# Reading a minibinder's interface with a Flavobacteriaceae Wnt family protein

The binder covers a largely helical surface of its target, a Wnt family protein from Flavobacteriaceae. This surface includes the target's N-terminus and nearby loops, and mixes hydrophobic patches with charged side chains. The binder is a three-helix protein of 82 residues.

Target sequence: MLTKIFLGKPQYLFPTYKATRKTIQIANRLYGKAHHKDNVTNAFRHALWNFLIAKKCFAQNNSVEKSVAWAETITNLHEKLMPNKPLPKTMDLHNNFVGRKVFKKHYMLETDEEIIKCFTELIRQAQKVENVKDITKDSLQLVYIEDYENER

Starting binder: MSKKEKKKILKAIFEFFFDALDDFAENFNDSDDGYEAFEKIIEAFQKAIRRLSKEFDDEVKEEHEKFEMLLEMLKDWVEFRR

Predicted complex (target, then binder):
């Protein structure tokens, strides 16, 4: 599965790797270890991850559609291979989708500062959910399960 | 042994490791012990690939670097899940 995907499209290996490292770096810098819990900072990380994968692939292929398709393929694969309980998994898949939709709209954003502002604004509009059924298909709101410290 | 044959052997071994990782992931339990075991298995693959690349006198450096990057990204994916 992994071998087939990456050996079929080796040009995306390095962009995907760099996007993943950068996402972790930004999330660690902004939120410390908090983004590892199923709160709104985790939602931020997943959405940003999809955006950065698409952005770095877009730099090579100049195609919004191809870049988003690859981000979806890779982050769906991650969710399949790294098992999780149904609600956190559905949360992550939804927030991944939101990140890809943001890229479709804002693929021209260039700086980390602009990108971070965009996704930090999404945190303010995020929806807390308790059940898989609460996650509306195609909603553009980030979703989260656990409270994060409210000083932010 | 030719450079081409060395690359083919390295790729076959790497594909075998990924098939084994896919099997482990299917039986993976979402726990701290499960994540740690996954990371240790990936690190064992990294060590094996590094030793093999050295035994091939670095003639497979490009393939080794690609596989190393994949294995590092899988470790990041484990961290991402935690």
């Amino acid at each position: 599965m992994l071998t087939k995907i990456f050996l079929g499209k080796p040009q995306y290996l390095f962009p995907t790797y760099k996007a993943t490292r950068k996402t972790i770096q930004i999330a660690n810098r902004l939120y410390g270890k908090a983004h590892h819990k199923d709160n709104v900072t985790n939602a931020f990380r997943h959405a940003l991850w999809n955006f950065l994968i698409a952005k770095k692939c877009f730099a090579q292929n100049n195609s919004v559609e191809k870049s988003v398709a690859w981000a979806e393929t890779i982050t769906n694969l991650h969710e399949k291979l790294m098992p999780n309980k149904p609600l956190p998994k559905t949360m992550d898949l939804h927030n991944n989708f939101v990140g890809r939709k943001v890229f479709k709209k804002h693929y021209m954003l260039e700086t980390d500062e602009e990108i971070i502002k965009c996704f930090t604004e999404l945190i303010r509009q995020a929806q807390k959910v308790e059940n898989v059924k609460d996650i509306t298909k195609d909603s553009l709101q980030l979703v989260y399960i656990e409270d994060y410290e409210n000083e932010r | 042994m030719s450079k081409k044959e060395k690359k083919k052997i390295l790729k076959a071994i790497f594909e075998f490791f990924f098939d084994a990782l896919d099997d482990f992931a299917e039986n993976f339990n979402d726990s701290d012990d499960g994540y740690e075991a996954f990371e240790k298995i990936i690190e064992a693959f990294q060590k094996a690939i590094r030793r093999l690349s050295k035994e091939f006198d670095d003639e497979v450096k490009e393939e080794h670097e690609k596989f190393e990057m994949l294995l590092e990204m899988l470790k990041d994916w484990v961290e991402f899940r935690r």

However plausible they look, the structures and binding effects described here are computed predictions, not measurements. Each mutant is built from and compared with the parent sequence, the best binder so far.

## Mutant 1

Q: Imagine a binder differing from the parent sequence only by p.Met73Leu/p.Arg81Ile. How would its affinity compare?

A: Predicted affinity is lower. In the parent, binder Met73 rests against target Phe6, Thr16 and Tyr17, while binder Arg81 forms salt bridges with target Glu79 and Asp92. The mutant cannot be placed reliably, but losing that positive charge is a possible cause.

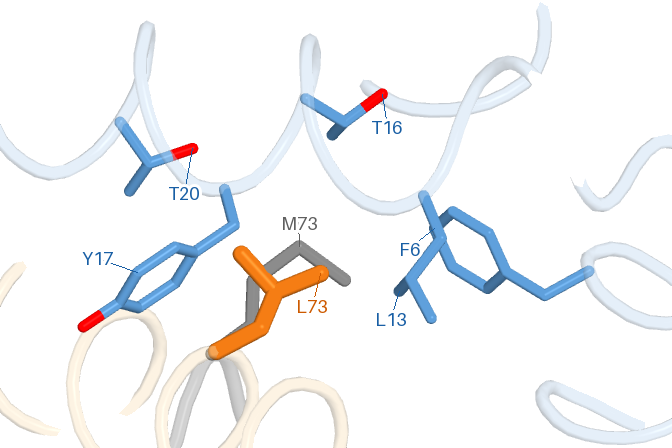
The p.Met73Leu site (old side chain gray, new orange) is shown with target Phe6, Thr16 and Tyr17 (blue). In every panel, a dashed line is a polar contact in that particular model; the text counts only contacts that most of the models share.

## Mutant 2

Q: Is p.Phe28Met/p.Glu72Gln harmful or helpful?

A: Neither, the prediction suggests, so the parent stays. Binder Met28 preserves phenylalanine's contact with target Pro83, and binder Gln72 leans on target Tyr17, which glutamate only grazes.

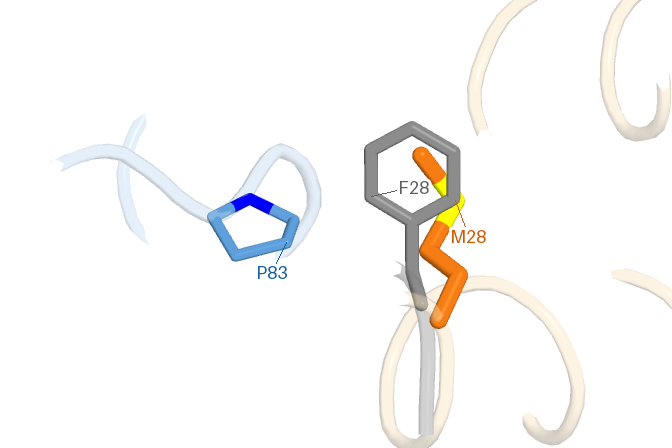
The p.Phe28Met site appears beside target Pro83.

## Mutant 3

Q: Is binding enhanced by p.Lys66Phe/p.Arg81Leu?

A: No, predicted binding is diminished. Binder Lys66 only brushes target Leu13, whereas replacing binder Arg81 again removes the charge facing target Glu79 and Asp92. That loss is the likelier culprit, though no dependable model shows it.

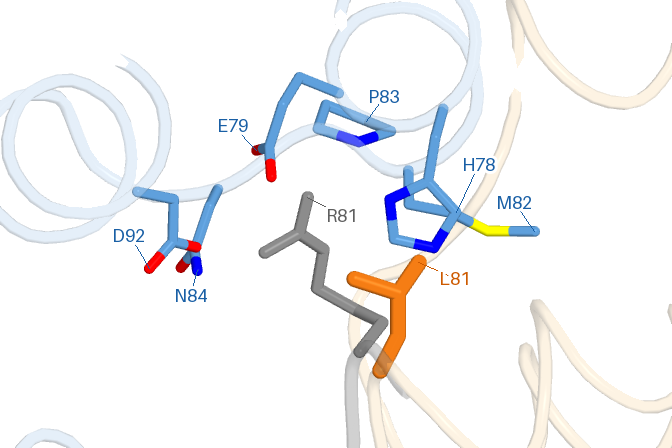
The p.Arg81Leu site appears with target Glu79, Met82 and Asp92.

## Mutant 4

Q: Does p.Phe38Tyr/p.Val78Met help or hurt?

A: Neither, as computed, and the parent is retained. Both positions touch target Met82 before and after, suggesting room for an added hydroxyl and a longer side chain.

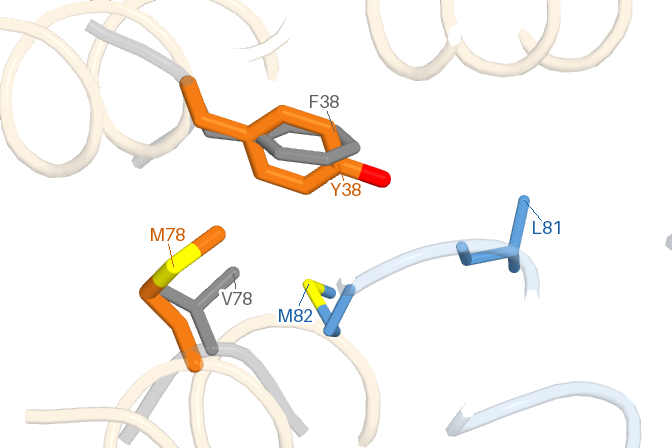
The p.Phe38Tyr/p.Val78Met sites appear with target Leu81 and Met82.

## Mutant 5

Q: Does p.Ala25Val/p.Phe28Met damage binding?

A: It doesn't; predicted binding is stable. Binder Val25 and Met28 inherit the contacts with target Leu81 and Pro83, respectively. These nonpolar exchanges seem tolerated, but are not carried forward.

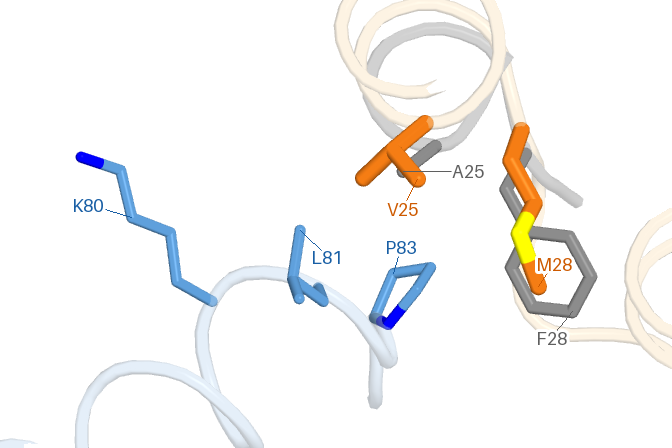
The p.Ala25Val/p.Phe28Met sites appear with target Lys80, Leu81 and Pro83.

## Mutant 6

Q: Would p.Leu70Ile/p.Trp77Phe strengthen the binder's grip?

A: Yes, it strengthens predicted binding, and becomes the parent sequence. Binder Ile70 keeps leucine's contacts with target Phe6 and Leu13. Binder Phe77 retains target Trp49, Ile74, His78 and Met82, but gives up tryptophan's contacts with target Leu2, Leu77 and Leu81. The smaller ring may fit this pocket more comfortably, although neither mutation is tested alone.

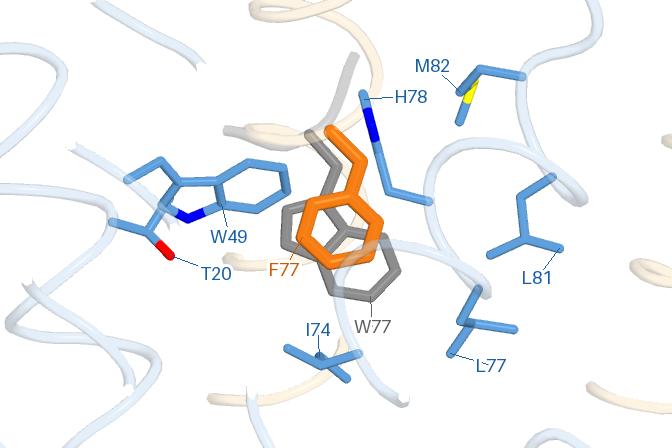
The p.Trp77Phe site appears among target Trp49, Ile74, His78 and Met82.

## Mutant 7

Q: Imagine the parent sequence carrying p.Ile70Glu/p.Arg82Phe. How would its affinity compare?

A: Predicted affinity is far lower, and no convincing complex emerges. In this parent, binder Arg82 merely grazes target His36, while binder Ile70 sits against target Phe6 and Leu13. Putting a carboxylate on that oily patch is probably costly, since it must shed water without gaining a partner.

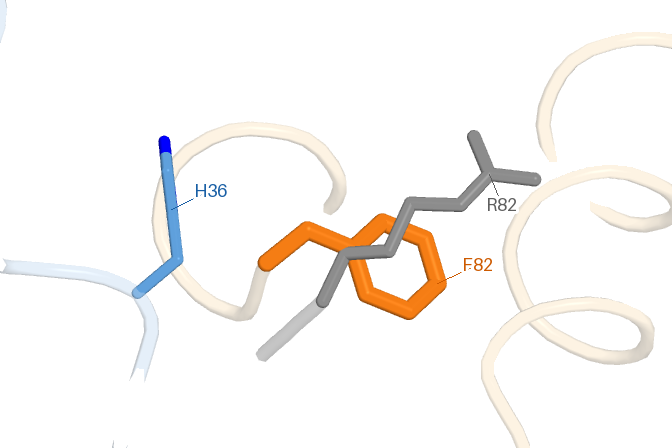
The p.Arg82Phe site appears beside target His36.

## Mutant 8

Q: Is p.Leu21His/p.Arg81Leu harmful or helpful?

A: Very harmful, by prediction. Binder Leu21, which touches target Leu2, becomes more polar, and binder position 81 can no longer form salt bridges. Both may contribute, but the mutant's placement is too uncertain to tell.

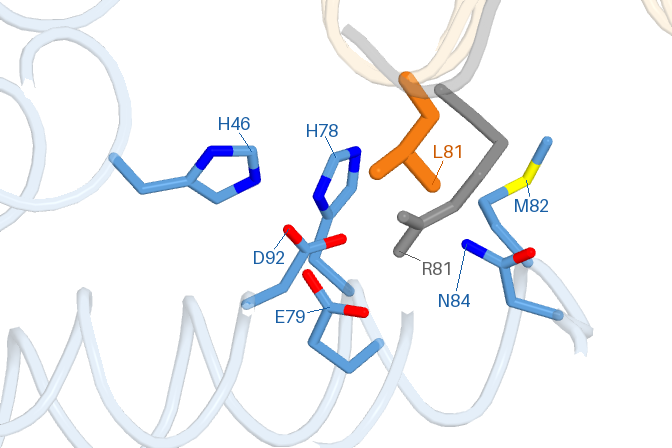
The p.Arg81Leu site appears with target Glu79, Asn84 and Asp92.

## Mutant 9

Q: Is binding enhanced by p.Val78Met/p.Arg82Gln?

A: No, modelled binding is diminished. Binder Met78 still meets target Met82, and binder Gln82, like arginine, only skims target His36. However, neighbouring binder Arg81 loses its salt bridge to target Glu79 and its hydrogen bond to the target Met82 backbone, so the harm may be indirect.

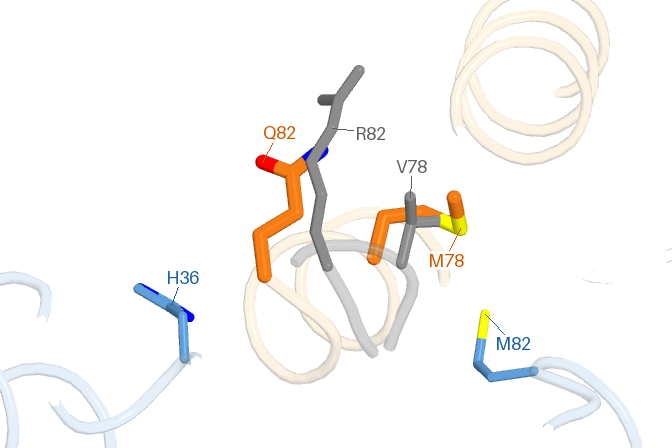
The p.Val78Met/p.Arg82Gln sites appear with target His36 and Met82.

## Mutant 10

Q: Does p.Glu15Met/p.Met69Gly help or hurt?

A: It hurts predicted binding greatly, leaving no trustworthy bound structure. In the parent, binder Glu15 touches target Thr3, and binder Met69 covers target Leu13, Phe14 and Tyr17. Glycine has no side chain to cover that patch and may also loosen the binder's third helix.

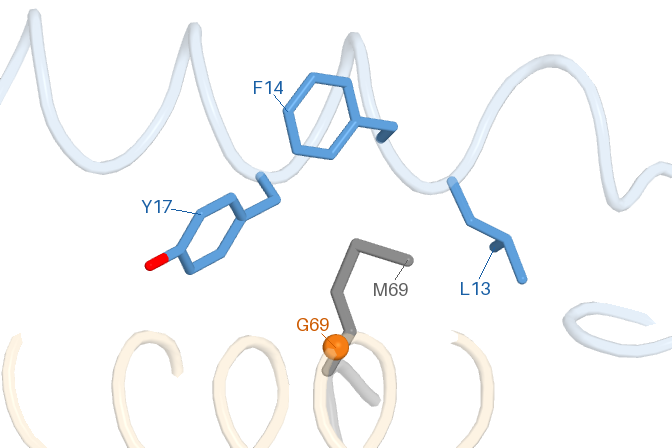
The p.Met69Gly site appears with target Leu13, Phe14 and Tyr17.

## Mutant 11

Q: Does p.Phe67Met/p.Phe80Lys damage binding?

A: It does; predicted binding suffers severely. Binder Phe67 hardly reaches target Leu7, but binder Phe80 nestles among target Thr20, Thr23, Ile24, Arg45, Trp49 and His78. The mutant's position is unresolved, though burying lysine beside an arginine would likely be unfavorable.

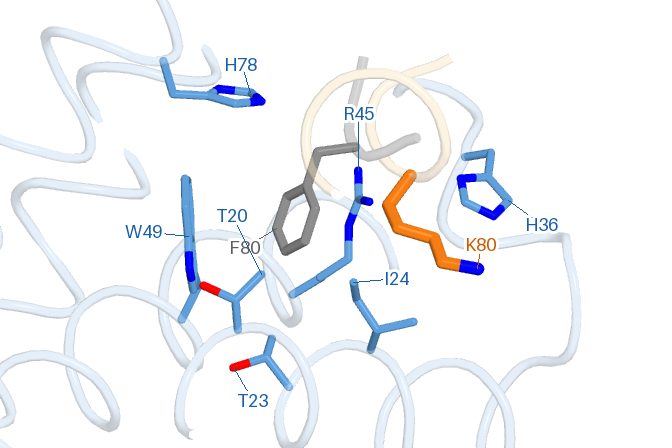
The p.Phe80Lys site appears among target Ile24, Arg45 and Trp49.

## Mutant 12

Q: Would p.Ala25Pro/p.Val78Ile strengthen the grip?

A: No, predicted binding stays roughly where it is, and the parent stands. Binder Pro25 and Ile78 maintain the contacts with target Leu81 and Met82, respectively. Proline often disrupts helices, yet seems tolerated this late in the first helix.

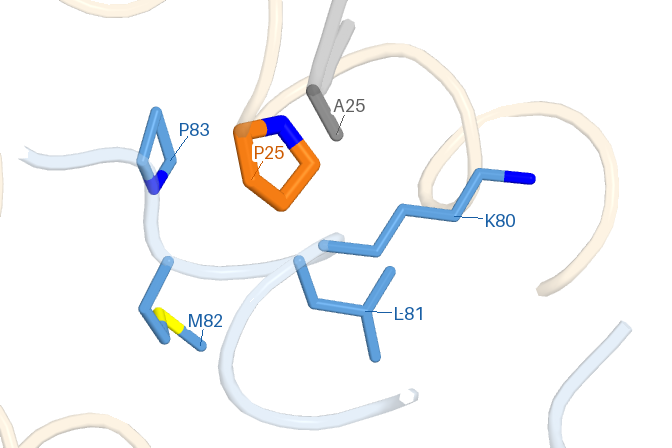
The p.Ala25Pro site appears with target Leu81, Met82 and Pro83.

## Mutant 13

Q: Imagine changing only p.Phe18Ala/p.Phe80Met. How would affinity compare?

A: Predicted affinity is far higher, and both mutations enter the parent sequence. Binder Met80 keeps the ring's contacts with target Thr20, Ile24, Arg45 and Trp49. Binder Ala18 touches target Thr3 and Lys4, where phenylalanine touches target Leu2, Thr3 and Phe6. Nearby, binder Asp19 gains a salt bridge to target Lys4, and binder Asp22 a hydrogen bond to the target Met1 backbone. Less bulk may let the target's N-terminus settle, or flexible methionine may suit its pocket better; the effects cannot be separated.

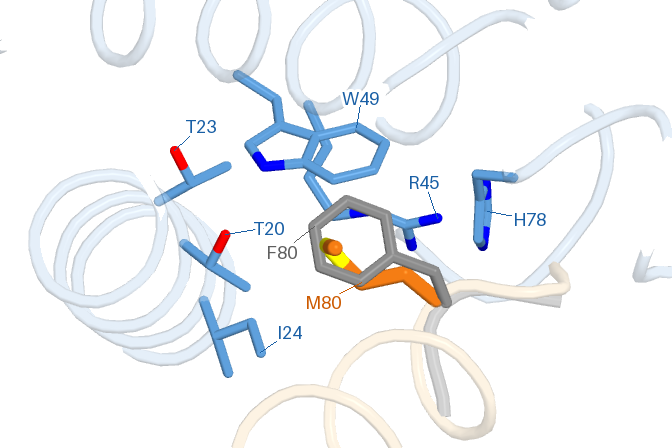
The p.Phe80Met site appears among target Thr20, Ile24, Arg45 and Trp49.

## Mutant 14

Q: Is p.Ala20Lys/p.Asn29Leu harmful or helpful?

A: Helpful, the prediction suggests, and both are carried forward. Binder position 20 makes no lasting contact either way. Unlike asparagine, binder Leu29 reaches from its loop to target Met82, plausibly extending the hydrophobic interface. Binder Glu15 also gains a salt bridge to target Lys4, and binder Asp22 adds hydrogen bonds to the backbone of target Leu2 and Lys4.

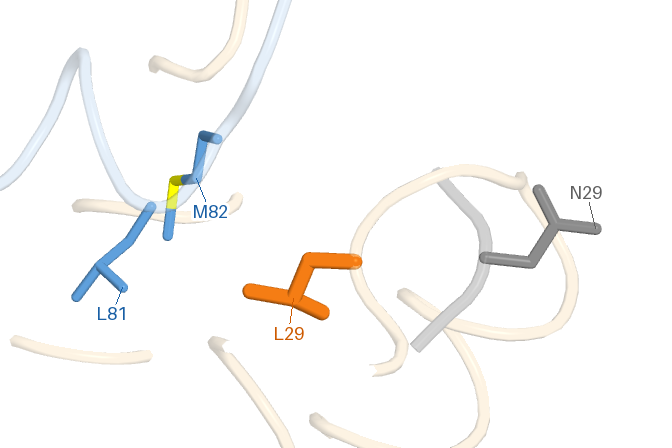
The p.Asn29Leu site appears with target Leu81 and Met82, the old binder overlaid on the new pose.

## Mutant 15

Q: Is binding enhanced by p.Phe14Gln/p.Arg82Gly?

A: No, computed binding is diminished. Binder position 14 only brushes target Leu7 in either form. In the current parent, binder Arg82 lies against target His36 and forms salt bridges with target Asp38 and Asp92. Glycine keeps only backbone hydrogen bonds to target Asn42 and Arg45, which probably explains the decline.

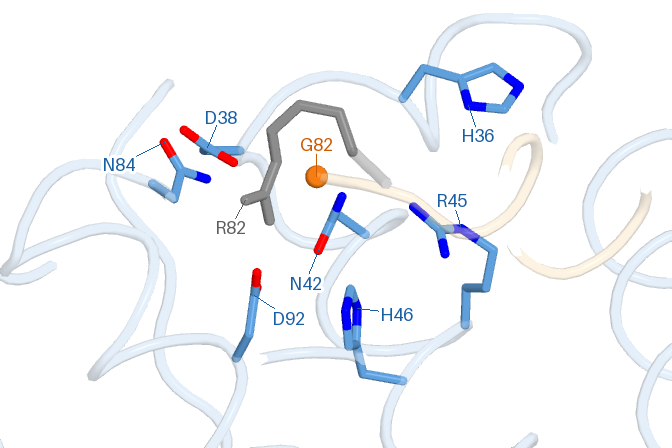
The p.Arg82Gly site appears with target His36, Asp38 and Asp92.

## Mutant 16

Q: Does p.Ala44Lys/p.Arg82Gly help or hurt?

A: It hurts predicted binding. Binder position 44 has no persistent target contact before or after, and binder Gly82 retains just a backbone hydrogen bond to target Asn42. This repeated decline strengthens the case for arginine.

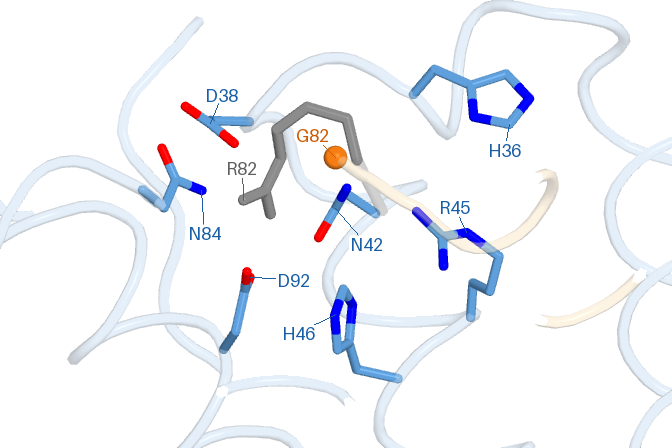
The p.Arg82Gly site appears with target Asp38, Asn42 and Arg45.

## Mutant 17

Q: Does p.Asp22Gln/p.Arg82Val damage binding?

A: It does; modelled binding suffers. Binder Asp22 hydrogen-bonds to the target backbone from Met1 through Lys4, apparently capping the helix there, whereas glutamine merely touches target Met1. Binder Val82 contacts target His36 and Lys37 but cannot replace arginine's salt bridges. Either loss could matter.

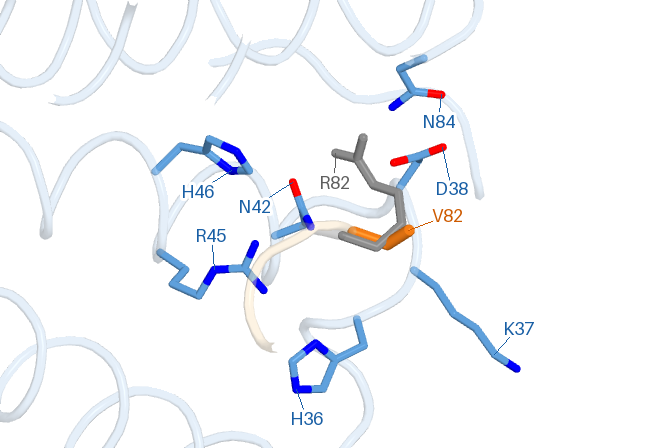
The p.Arg82Val site appears with target His36, Lys37 and Asp38.

## Mutant 18

Q: Would p.Asp19Gln/p.Leu74Lys strengthen the grip?

A: No, it weakens the predicted grip. Target Lys4 loses its salt bridges to binder positions 19 and 15. Binder Lys74 trades leucine's packing against target Leu2 and Thr3 for a hydrogen bond to that threonine, seemingly too little compensation.

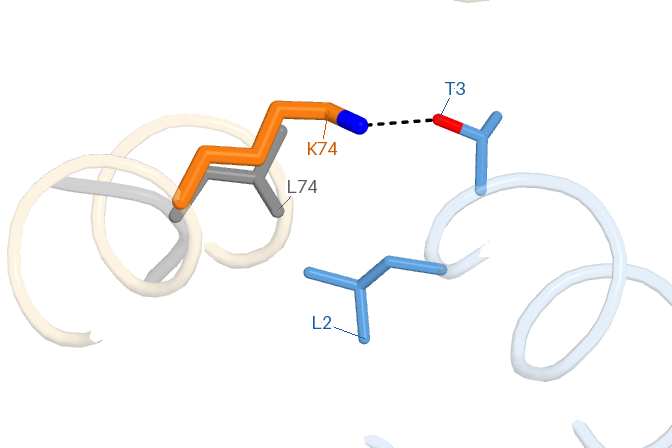
The p.Leu74Lys site appears with target Leu2 and Thr3.

## The resulting binder

Mutant 14 is the best overall, with far better predicted binding than the start. It carries p.Phe18Ala/p.Ala20Lys/p.Asn29Leu/p.Leu70Ile/p.Trp77Phe/p.Phe80Met.

Final sequence: MSKKEKKKILKAIFEFFADKLDDFAENFLDSDDGYEAFEKIIEAFQKAIRRLSKEFDDEVKEEHEKFEMILEMLKDFVEMRR

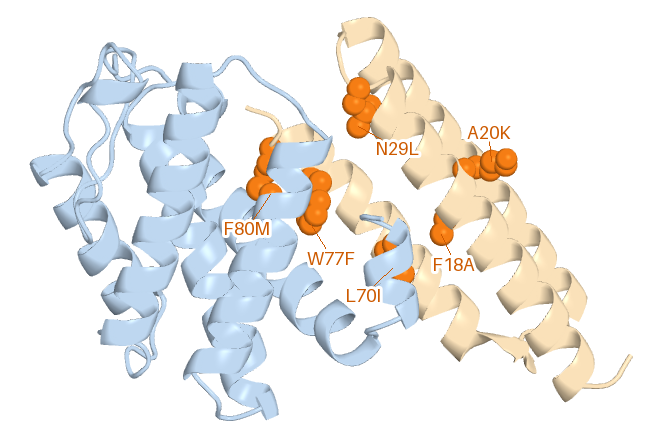
The whole final complex shows the target pale blue, the binder pale orange and the changed side chains as orange spheres.

## What this target wants

The predictions favor a hydrophobic face on the binder's third helix. Binder Met69, Ile70 and Met73 cover the patch around target Phe6, Leu13 and Tyr17, binder Leu74 meets target Leu2, and binder Phe77 and Met80 settle beside target Trp49. Bigger is not necessarily better: the preferred combinations shrink binder positions 18, 77 and 80. Around target Leu81, Met82 and Pro83, nonpolar exchanges mostly change little, though binder Leu29 accompanies a gain.

Charged residues flank this core. The models favor acidic binder positions 15 and 19 beside target Lys4, and binder Asp22 against the target's N-terminal backbone. They also favor arginine at binder positions 81 and 82, although only the latter forms salt bridges in the final complex.

Because mutations come in pairs, individual roles remain inferences. Still, the predictions argue against charges at binder positions 70, 74 and 80, glycine at 69, and replacing either terminal arginine with a neutral residue.